The target was a bacterial inorganic diphosphatase.

Target sequence: MKPDLTSFLGQTVRVIVDRPLGSVHPRHADLVYPVNYGEVPGTVSGDGQPIDAYLLGWDVPMSGAEGVATAVIVRLDDREDKLAVVPPGSHWPDEEIMKAVWFQERYFRVRLLR

Starting nanobody, numbered sequentially rather than by an antibody scheme: QVQLVESGGGLVQPGGSLRLSCAASGFDIEDYQMYWVRQPPGKGLEWVSGIFPERGFKIYADSVEGRFTIIRDNDKKMVYLQMTSLKTEDTAVYYCAKGDGGYREDESFYEGQGTQVTVSS

This is the structural model for those sequences.
């Protein structure tokens, strides 16, 4: 059963980065992270681990950041949905979010919720 | 049964144009990310272009942006790749893919035979 991540929308969340921008996926060598990717501490996703989040709009490798959860990336074919987290006050239309996450999300059946 | 069948490849001169077709069956293509990958001779797979579900935002690899156009026809269950200004480095086998079920790292996950594009003088 997947938690409902829509309660995060519009909220400031802290993300701890475990895949910094430029890093390579440990099991998929062709998967290079063009954005910082990590988890929201103190949360539980469908696999029992913290919710994963993309940090969009930070253009250097980071160890973490606080931002606004602007979208839920729903994976219809997976147990885990993801958050898109952006700098406060930045503008991120659906198309820009989906382009930023395409590198990983192209493999899944995906919808955006705002 | 889900099937994706690629066609439309061929031999073309640099600067030429070609349109690849992907015939889909067994699912509604509007509901999935649909994308093209290619395998140049002696190299691994590289993604080329994709189209997002429903609203159909399009994305392109830097190497093809401005030259290739992905097109989806929901009624005919077809995805196309319109290629123009072809270069010798576009020579590859092209595969159509549906986004579901996780990572597709190697050509064995693409059950279609692909369609060969050869760009040569």
């Amino acid at each position: 059963m997947k938690p409902d991540l829509t309660s995060f929308l519009g909220q400031t969340v802290r993300v701890i980065v475990d895949r910094p921008l430029g890093s390579v996926h440990p099991r998929h060598a062709d998967l290079v992270y063009p954005v910082n990717y990590g988890e929201v501490p103190g949360t539980v996703s469908g696999d029992g681990q913290p919710i994963d989040a993309y940090l969009l709009g930070w253009d250097v490798p980071m160890s973490g950041a606080e931002g606004v959860a602007t979208a839920v990336i729903v994976r219809l074919d997976d147990r885990e949905d993801k958050l898109a987290v952006v700098p406060p006050g930045s503008h991120w239309p659906d198309e820009e979010i989906m382009k930023a996450v395409w590198f990983q999300e192209r493999y899944f059946r995906v919808r955006l919720l705002r | 049964q889900v099937q994706l069948v690629e066609s439309g490849g061929g031999l073309v001169q640099p600067g030429g144009s070609l349109r690849l077709s992907c015939a889909a069956s067994g699912f509604d293509i509007e509901d999935y990310q649909m994308y093209w990958v290619r395998q140049p001779p002696g190299k691994g797979l590289e993604w080329v272009s994709g189209i997002f579900p429903e609203r159909g935002f399009k994305i392109y690899a830097d190497s093809v942006e401005g030259r290739f156009t992905i097109i989806r026809d929901n009624d005919k269950k077809m995805v196309y790749l319109q290629m123009t200004s072809l270069k010798t480095e576009d020579t590859a086998v092209y595969y159509c893919a549906k986004g579901d079920g996780g990572y597709r790292e190697d050509e064995s996950f693409y059950e279609g035979q692909g369609t060969q594009v050869t760009v040569s003088s």

All structures here were computed, and every verdict on binding came from a predicted interface rather than a measurement.

## Step 1: Asp31→Gly and Tyr32→Arg

Two substitutions in the nanobody's first binding loop, CDR1, Asp31→Gly and Tyr32→Arg, gave a large predicted loss. In the starting design, the backbone of Asp31 hydrogen-bonded to target Arg109, and the Tyr32 ring lay against that same arginine. The variant could not be placed reliably on the target. Arginine may have repelled Arg109, or glycine may have loosened the loop. The starting design remained the template, the best design so far and the basis for the next step.

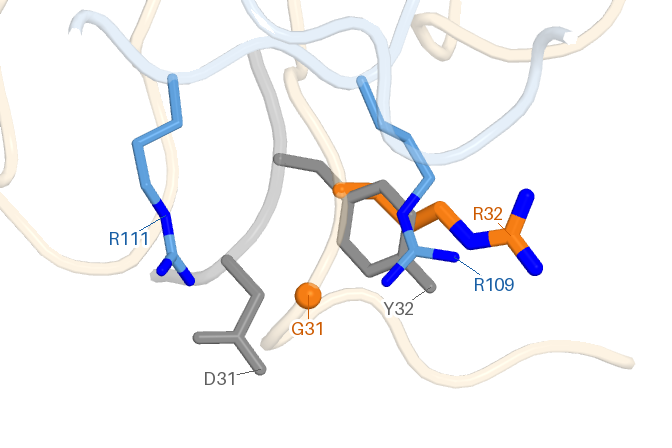
Asp31→Gly and Tyr32→Arg, with old side chains in gray, new ones in orange, and target Arg109 and Arg111 in blue. These views use one predicted model apiece and draw its polar contacts as dashes; the description keeps to bonds found in a majority of the models.

## Step 2: Phe57→Arg and Ile59→Tyr

With Phe57→Arg and Ile59→Tyr, in the CDR2 region, the design ranked far worse. Phe57 had rested on target Asp94 and Glu95, and Ile59 on target Lys99 and Trp102. Arginine might seem a natural partner for two acids, but no dependable binding mode emerged. This helical surface may prefer closely fitting nonpolar groups, though either substitution could have been responsible.

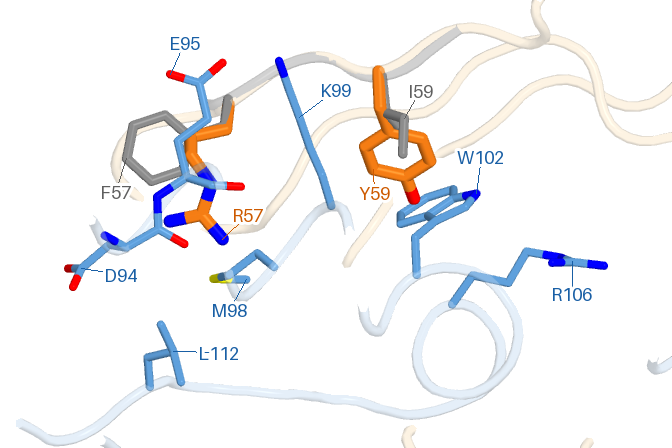
Phe57→Arg and Ile59→Tyr, overlaid on the template's pose beside target Asp94, Glu95, Lys99 and Trp102.

## Step 3: Arg104→Phe

Arg104→Phe, in CDR3, was predicted to be strongly deleterious. The arginine had only grazed target Tyr107, yet replacing it left the nanobody's position uncertain. So slight a contact does not explain so large an effect.

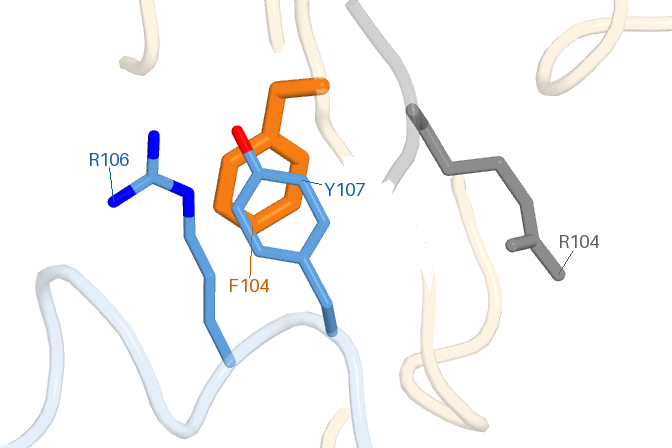
Arg104→Phe, overlaid on the template's pose beside target Arg106 and Tyr107.

## Step 4: Phe52→Met

Computed binding went up with Phe52→Met in CDR2. Phenylalanine had sat against target Met98 and Trp102, and methionine kept both contacts while also reaching Val110. A flexible nonpolar chain probably followed this hydrophobic patch better than a rigid ring.

Elsewhere, nanobody Gln33 gained a hydrogen bond to the backbone of target Val110, and target Lys99 picked up a hydrogen bond with the nanobody's Tyr60 backbone and a salt bridge with its Asp62. Nanobody Glu54 stopped packing against target Arg111, and Arg55 lost its salt bridge to target Asp94. The Met52 variant became the template.

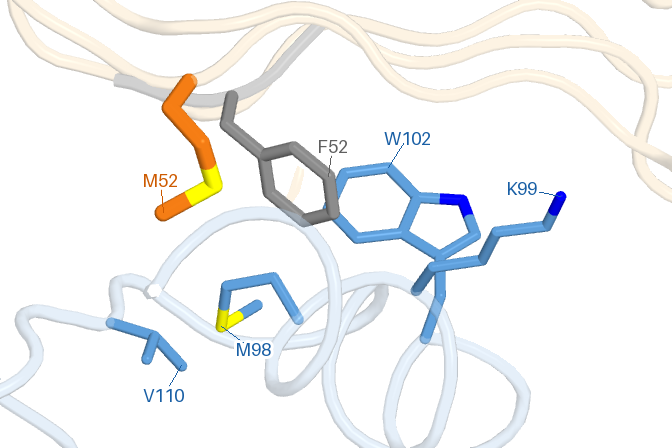
Phe52→Met with target Met98, Lys99, Trp102 and Val110.

## Step 5: Phe57→Asn

Phe57→Asn ranked far below the new template. The ring had covered target Asp94, Glu95 and Met98, and with asparagine the complex was no longer well defined. Even charged residues offer carbon atoms to pack against, and a small polar amide probably could not cover them as phenylalanine had.

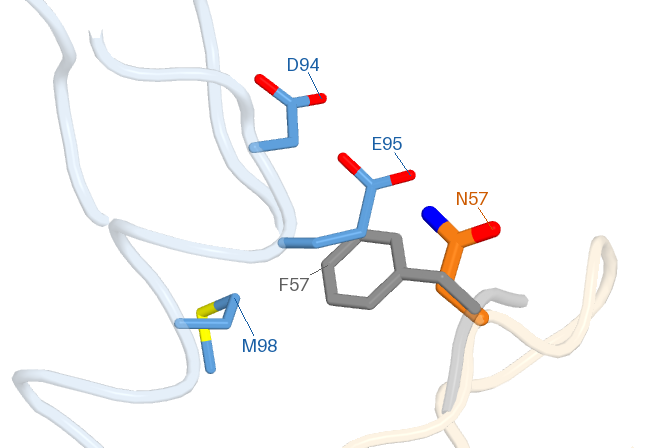
Phe57→Asn, superimposed on the template's pose with target Asp94, Glu95 and Met98.

## Step 6: Gln33→Ile

In CDR1, Gln33→Ile sent computed binding sharply down. Glutamine had nestled against target Trp102 and Val110 while hydrogen-bonding to the target backbone at Glu105, Arg106, Phe108 and Val110. An isoleucine side chain can make none of those bonds, a likely reason why the variant found no convincing placement.

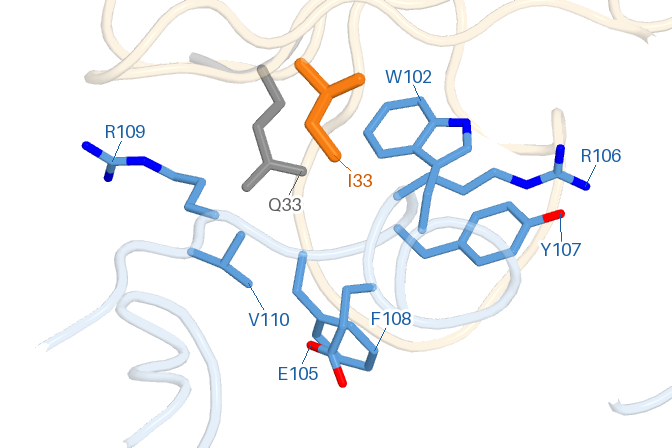
Gln33→Ile with target Trp102 and the stretch from Glu105 to Val110.

## Step 7: Tyr35→Asn

Tyr35→Asn, on the strand leading out of CDR1, was predicted to be neutral. Tyrosine had leaned on target Trp102 and Arg106, whereas asparagine hydrogen-bonded to Trp102. Nanobody Phe109 came into contact with Arg106, and the bond from the Tyr60 backbone to target Lys99 disappeared. The new contacts seem to have roughly offset the lost ones. The template kept Tyr35.

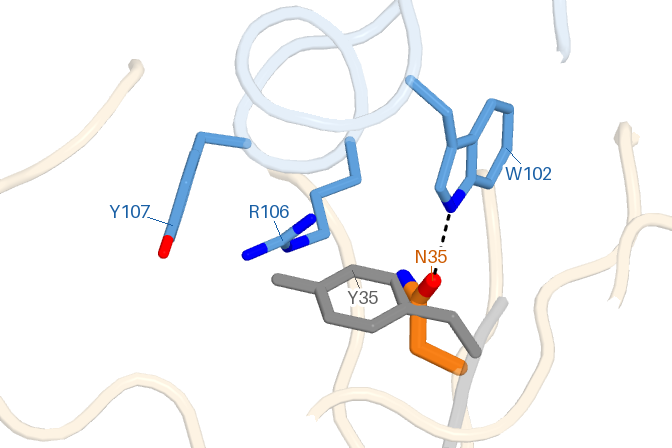
Tyr35→Asn with target Trp102, Arg106 and Tyr107.

## Step 8: Tyr35→Ile

At the same position, Tyr35→Ile produced a large predicted loss. No trustworthy model of the complex resulted. Isoleucine lacks both the broad ring that had met target Trp102 and Arg106 and the polar group that asparagine offered instead, so hydrophobicity alone was apparently not enough.

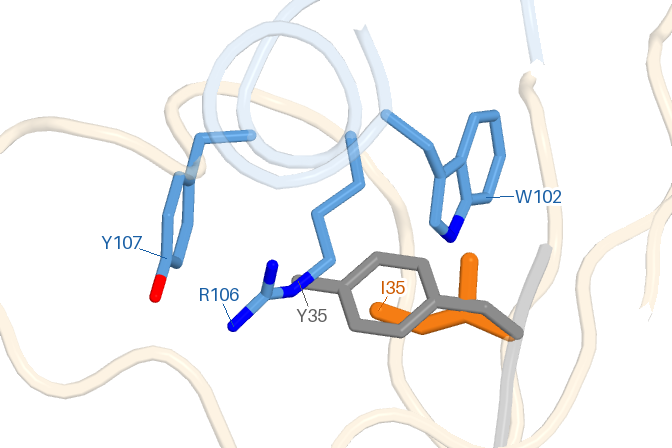
Tyr35→Ile, overlaid on the template's pose near target Trp102, Arg106 and Tyr107.

## Step 9: Pro53→Val

The CDR2 substitution Pro53→Val ranked better than the template. Proline had made no lasting contact with the target, and valine only brushed its Val110 and Arg111.

The neighbours changed more. Nanobody Gln33 now packed against target Arg106, and Met52 against target Lys99. Gln33 also let go of target Val110, Tyr60 lost its backbone bond to Lys99, and Glu54 came near the like-charged target Asp94. This mixed exchange does not clearly explain the predicted gain, though removing proline's backbone constraint may have let the loop settle better. Val53 joined Met52 in the template.

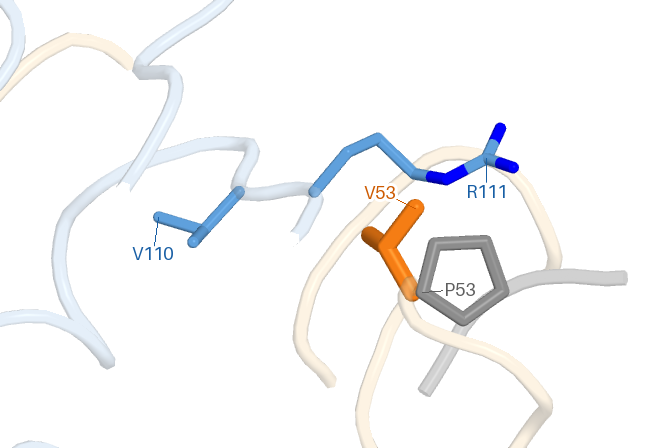
Pro53→Val with target Val110 and Arg111.

## Step 10: Met34→Ile

Met34→Ile, at the end of CDR1, left computed binding about level. Both residues made only marginal contact with target Trp102, as expected at a position that usually points into the nanobody's core.

The salt bridge from Glu54 to target Arg111 was lost, as was the backbone bond from Gly102 to target Tyr107. One close pairing of acids also replaced another: nanobody Asp100 left target Asp77, while nanobody Glu105 approached target Asp30. The substitution was not carried forward.

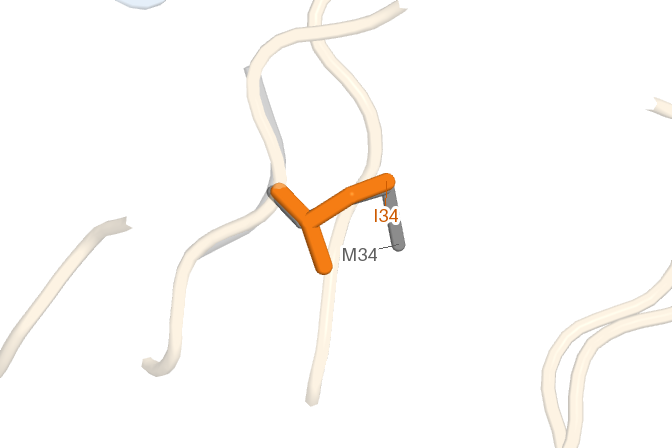
Met34→Ile, with no target residue near enough to be drawn.

## Step 11: Gln33→Asn

Gln33→Asn was predicted to be severely deleterious. In the template, glutamine touched target Trp102 and Arg106 and bonded to the target backbone at Glu105 and Phe108. The variant had no reliable docking position. Asparagine carries the same amide on a chain one carbon shorter, which suggests that reach mattered as well as chemistry.

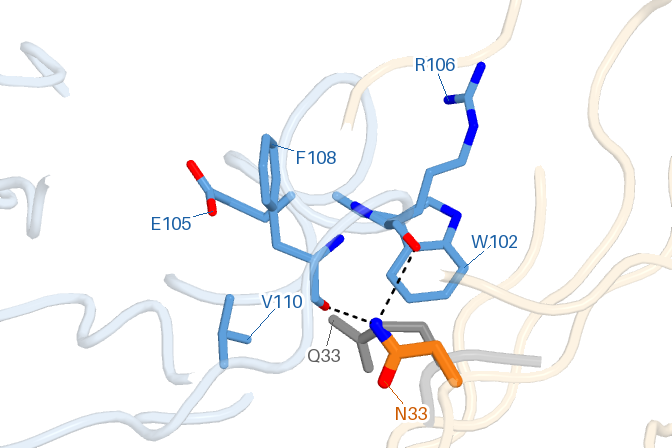
Gln33→Asn with target Trp102, Glu105, Arg106 and Phe108.

## Step 12: Gln33→Leu and Lys58→Trp

Combining Gln33→Leu with Lys58→Trp, in the CDR2 region, gave a design that ranked far worse. Its orientation on the target was unresolved. Lys58 had only skimmed target Glu95 and Lys99, whereas leucine removed the amide that had bonded to the target backbone. The earlier steps at position 33 make leucine the likelier cause, but the bulky tryptophan may have contributed.

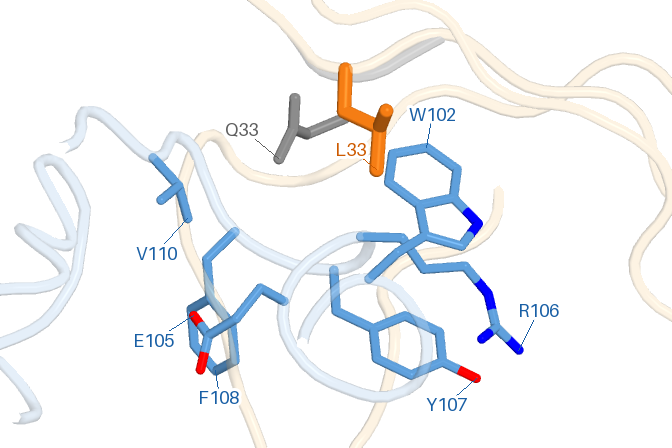
Gln33→Leu, superimposed on the template's pose with target Trp102, Glu105, Arg106 and Phe108.

## Step 13: Tyr35→Ala

Computed binding fell steeply with Tyr35→Ala. The ring that had met target Trp102 and Arg106 shrank to a methyl group, and no clear bound arrangement remained. Since asparagine had been tolerated, the position seems to need either aromatic packing or a hydrogen bond in its place. Alanine supplied neither.

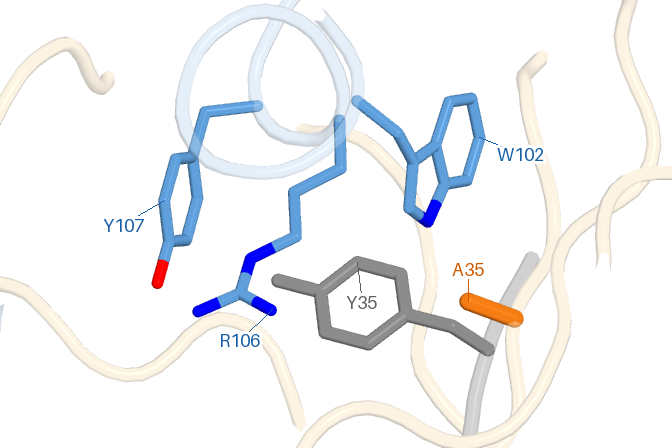
Tyr35→Ala with target Trp102, Arg106 and Tyr107.

## Step 14: Tyr32→Lys and Gln33→Trp

The CDR1 pair Tyr32→Lys and Gln33→Trp brought a heavy predicted loss. The modelled complex was too uncertain to read new contacts from. Lysine put a positive charge where a ring had lain against target Arg109, and tryptophan was probably unable to reproduce glutamine's bonds to the target backbone at Glu105 and Phe108. The two effects could not be separated.

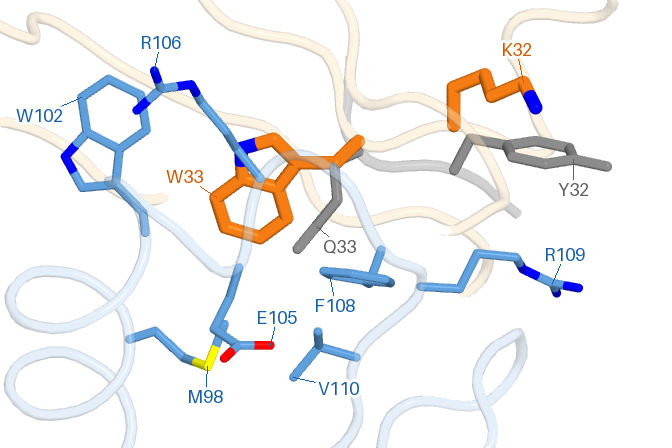
Tyr32→Lys and Gln33→Trp with target Trp102, Glu105, Phe108 and Arg109.

## Step 15: Ile59→Phe

Ile59→Phe ranked much worse than the template. Isoleucine had fitted against target Lys99 and Trp102, and the variant could not be seated with any certainty. Both side chains are hydrophobic, so size or shape was the probable problem. That reading also fits step 2, which included a tyrosine here.

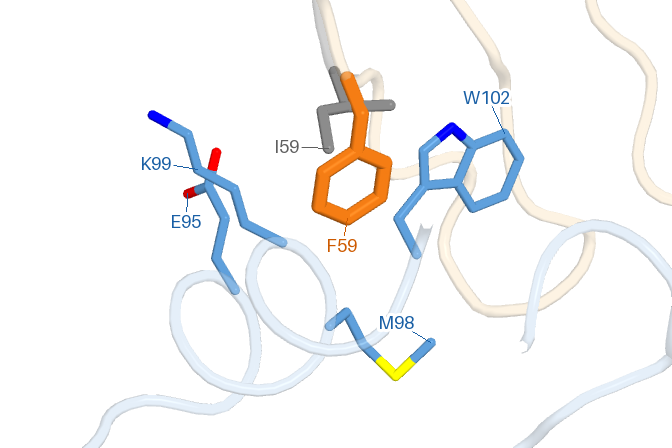
Ile59→Phe with target Glu95, Met98, Lys99 and Trp102.

## Step 16: Glu54→Asp and Glu107→Pro

Glu54→Asp in CDR2 and Glu107→Pro in CDR3 were together predicted to be strongly deleterious. Glu54 had touched target Met98 and Leu112 and formed a salt bridge with Arg111. The shorter aspartate lost those interactions, although it lay against Arg111, kept a hydrogen bond to the Leu112 backbone and no longer sat near target Asp94.

Nanobody Glu107, despite being near the like-charged target Asp30, had packed and hydrogen-bonded with target Tyr107. Proline made no persistent contact. In addition, Gln33 lost its bonds to the target backbone and Met52 parted from target Lys99. The disruption was widespread and could not be assigned to either substitution alone.

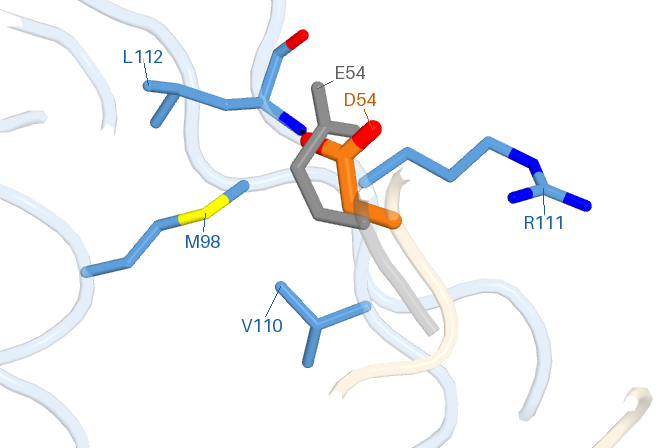
Glu54→Asp with target Met98, Val110, Arg111 and Leu112.

## Step 17: Met34→Leu and Gly101→Gln

Met34→Leu, paired with Gly101→Gln in CDR3, was predicted to be beneficial. Leucine, like methionine, scarcely reached target Trp102. Gln101 preserved glycine's backbone hydrogen bonds with target Asp77 and Tyr107 and added packing against Asp77, where a neutral polar side chain brings no charge repulsion.

Further along CDR3, Arg104 settled against target His28 and Tyr107, and nanobody Glu105 formed a salt bridge with target Arg106. Tyr103 came off target Tyr107, and Glu54 lost its salt bridge to target Arg111. A closer CDR3 fit is a plausible explanation, but neither substitution was tried alone. Both entered the template.

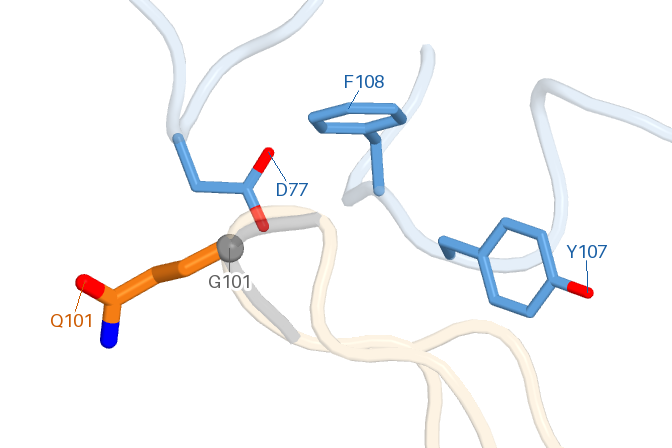
Gly101→Gln with target Asp77, Tyr107 and Phe108.

## Step 18: Val53→Glu

With Val53→Glu, computed binding dropped a long way. In the template, valine rested against target Arg111. Glutamate formed a salt bridge with that arginine, touched target Arg109 and Val110, and hydrogen-bonded to the Val110 backbone.

Meanwhile, Gln33 lost its packing against target Arg106, and Glu54 moved away from target Met98 and Asp94. These contacts do not readily explain the size of the drop. The cost of stripping water from a new charge next to Glu54 may have outweighed the added bonds. The template kept Val53.

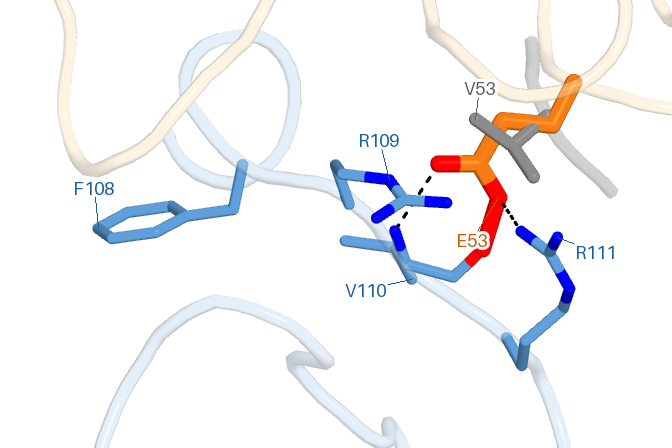
Val53→Glu with target Phe108, Arg109, Val110 and Arg111.

## The best design

The best design carried Met34→Leu, Phe52→Met, Pro53→Val and Gly101→Gln. It ranked far better than the start in predicted binding, and its interface was modelled with confidence.

Final sequence: QVQLVESGGGLVQPGGSLRLSCAASGFDIEDYQLYWVRQPPGKGLEWVSGIMVERGFKIYADSVEGRFTIIRDNDKKMVYLQMTSLKTEDTAVYYCAKGDQGYREDESFYEGQGTQVTVSS

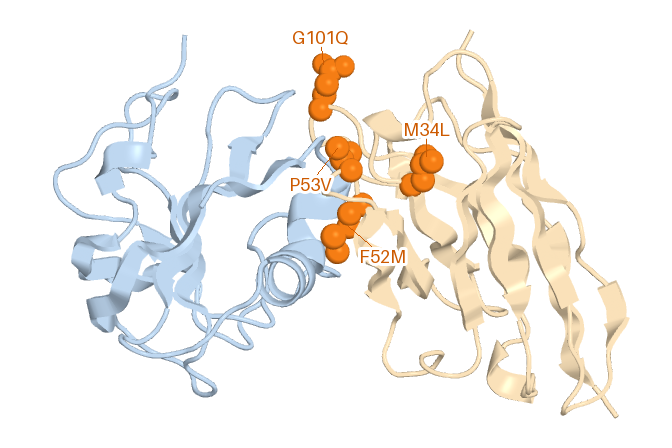
The whole final complex, with the target in pale blue, the nanobody in pale orange and the side chains that differ from the start as orange spheres.

## What this target wants

The predictions favored a close fit around target Trp102, supplied by nanobody Gln33, Tyr35, Trp47, Met52 and Ile59. Position 33 appeared to need glutamine, whose amide could reach the target backbone, and every variant that replaced it ranked far worse. Position 35 accepted tyrosine or a hydrogen-bonding asparagine, but not isoleucine or alanine.

Around CDR2, the predictions favored nonpolar side chains of particular shapes: flexible methionine at 52, valine at 53, a phenylalanine ring at 57 over target Asp94, Glu95 and Met98, and isoleucine rather than an aromatic at 59. Nanobody Asp31 and Tyr32 held target Arg109, while the CDR3 backbone from 100 to 102 bonded to target Tyr107. Gln101 was favored in combination with Leu34, and Arg104 was preferred to phenylalanine.

The predictions argued against adding a charge merely because an opposite one lay nearby, as with Glu53. They also disfavored the pairs that put a positive residue at 32, and the pairing of Asp54 with Pro107. Substitutions that ranked better kept Gln33 bonded to the target backbone and extended the packing around an interface already in place.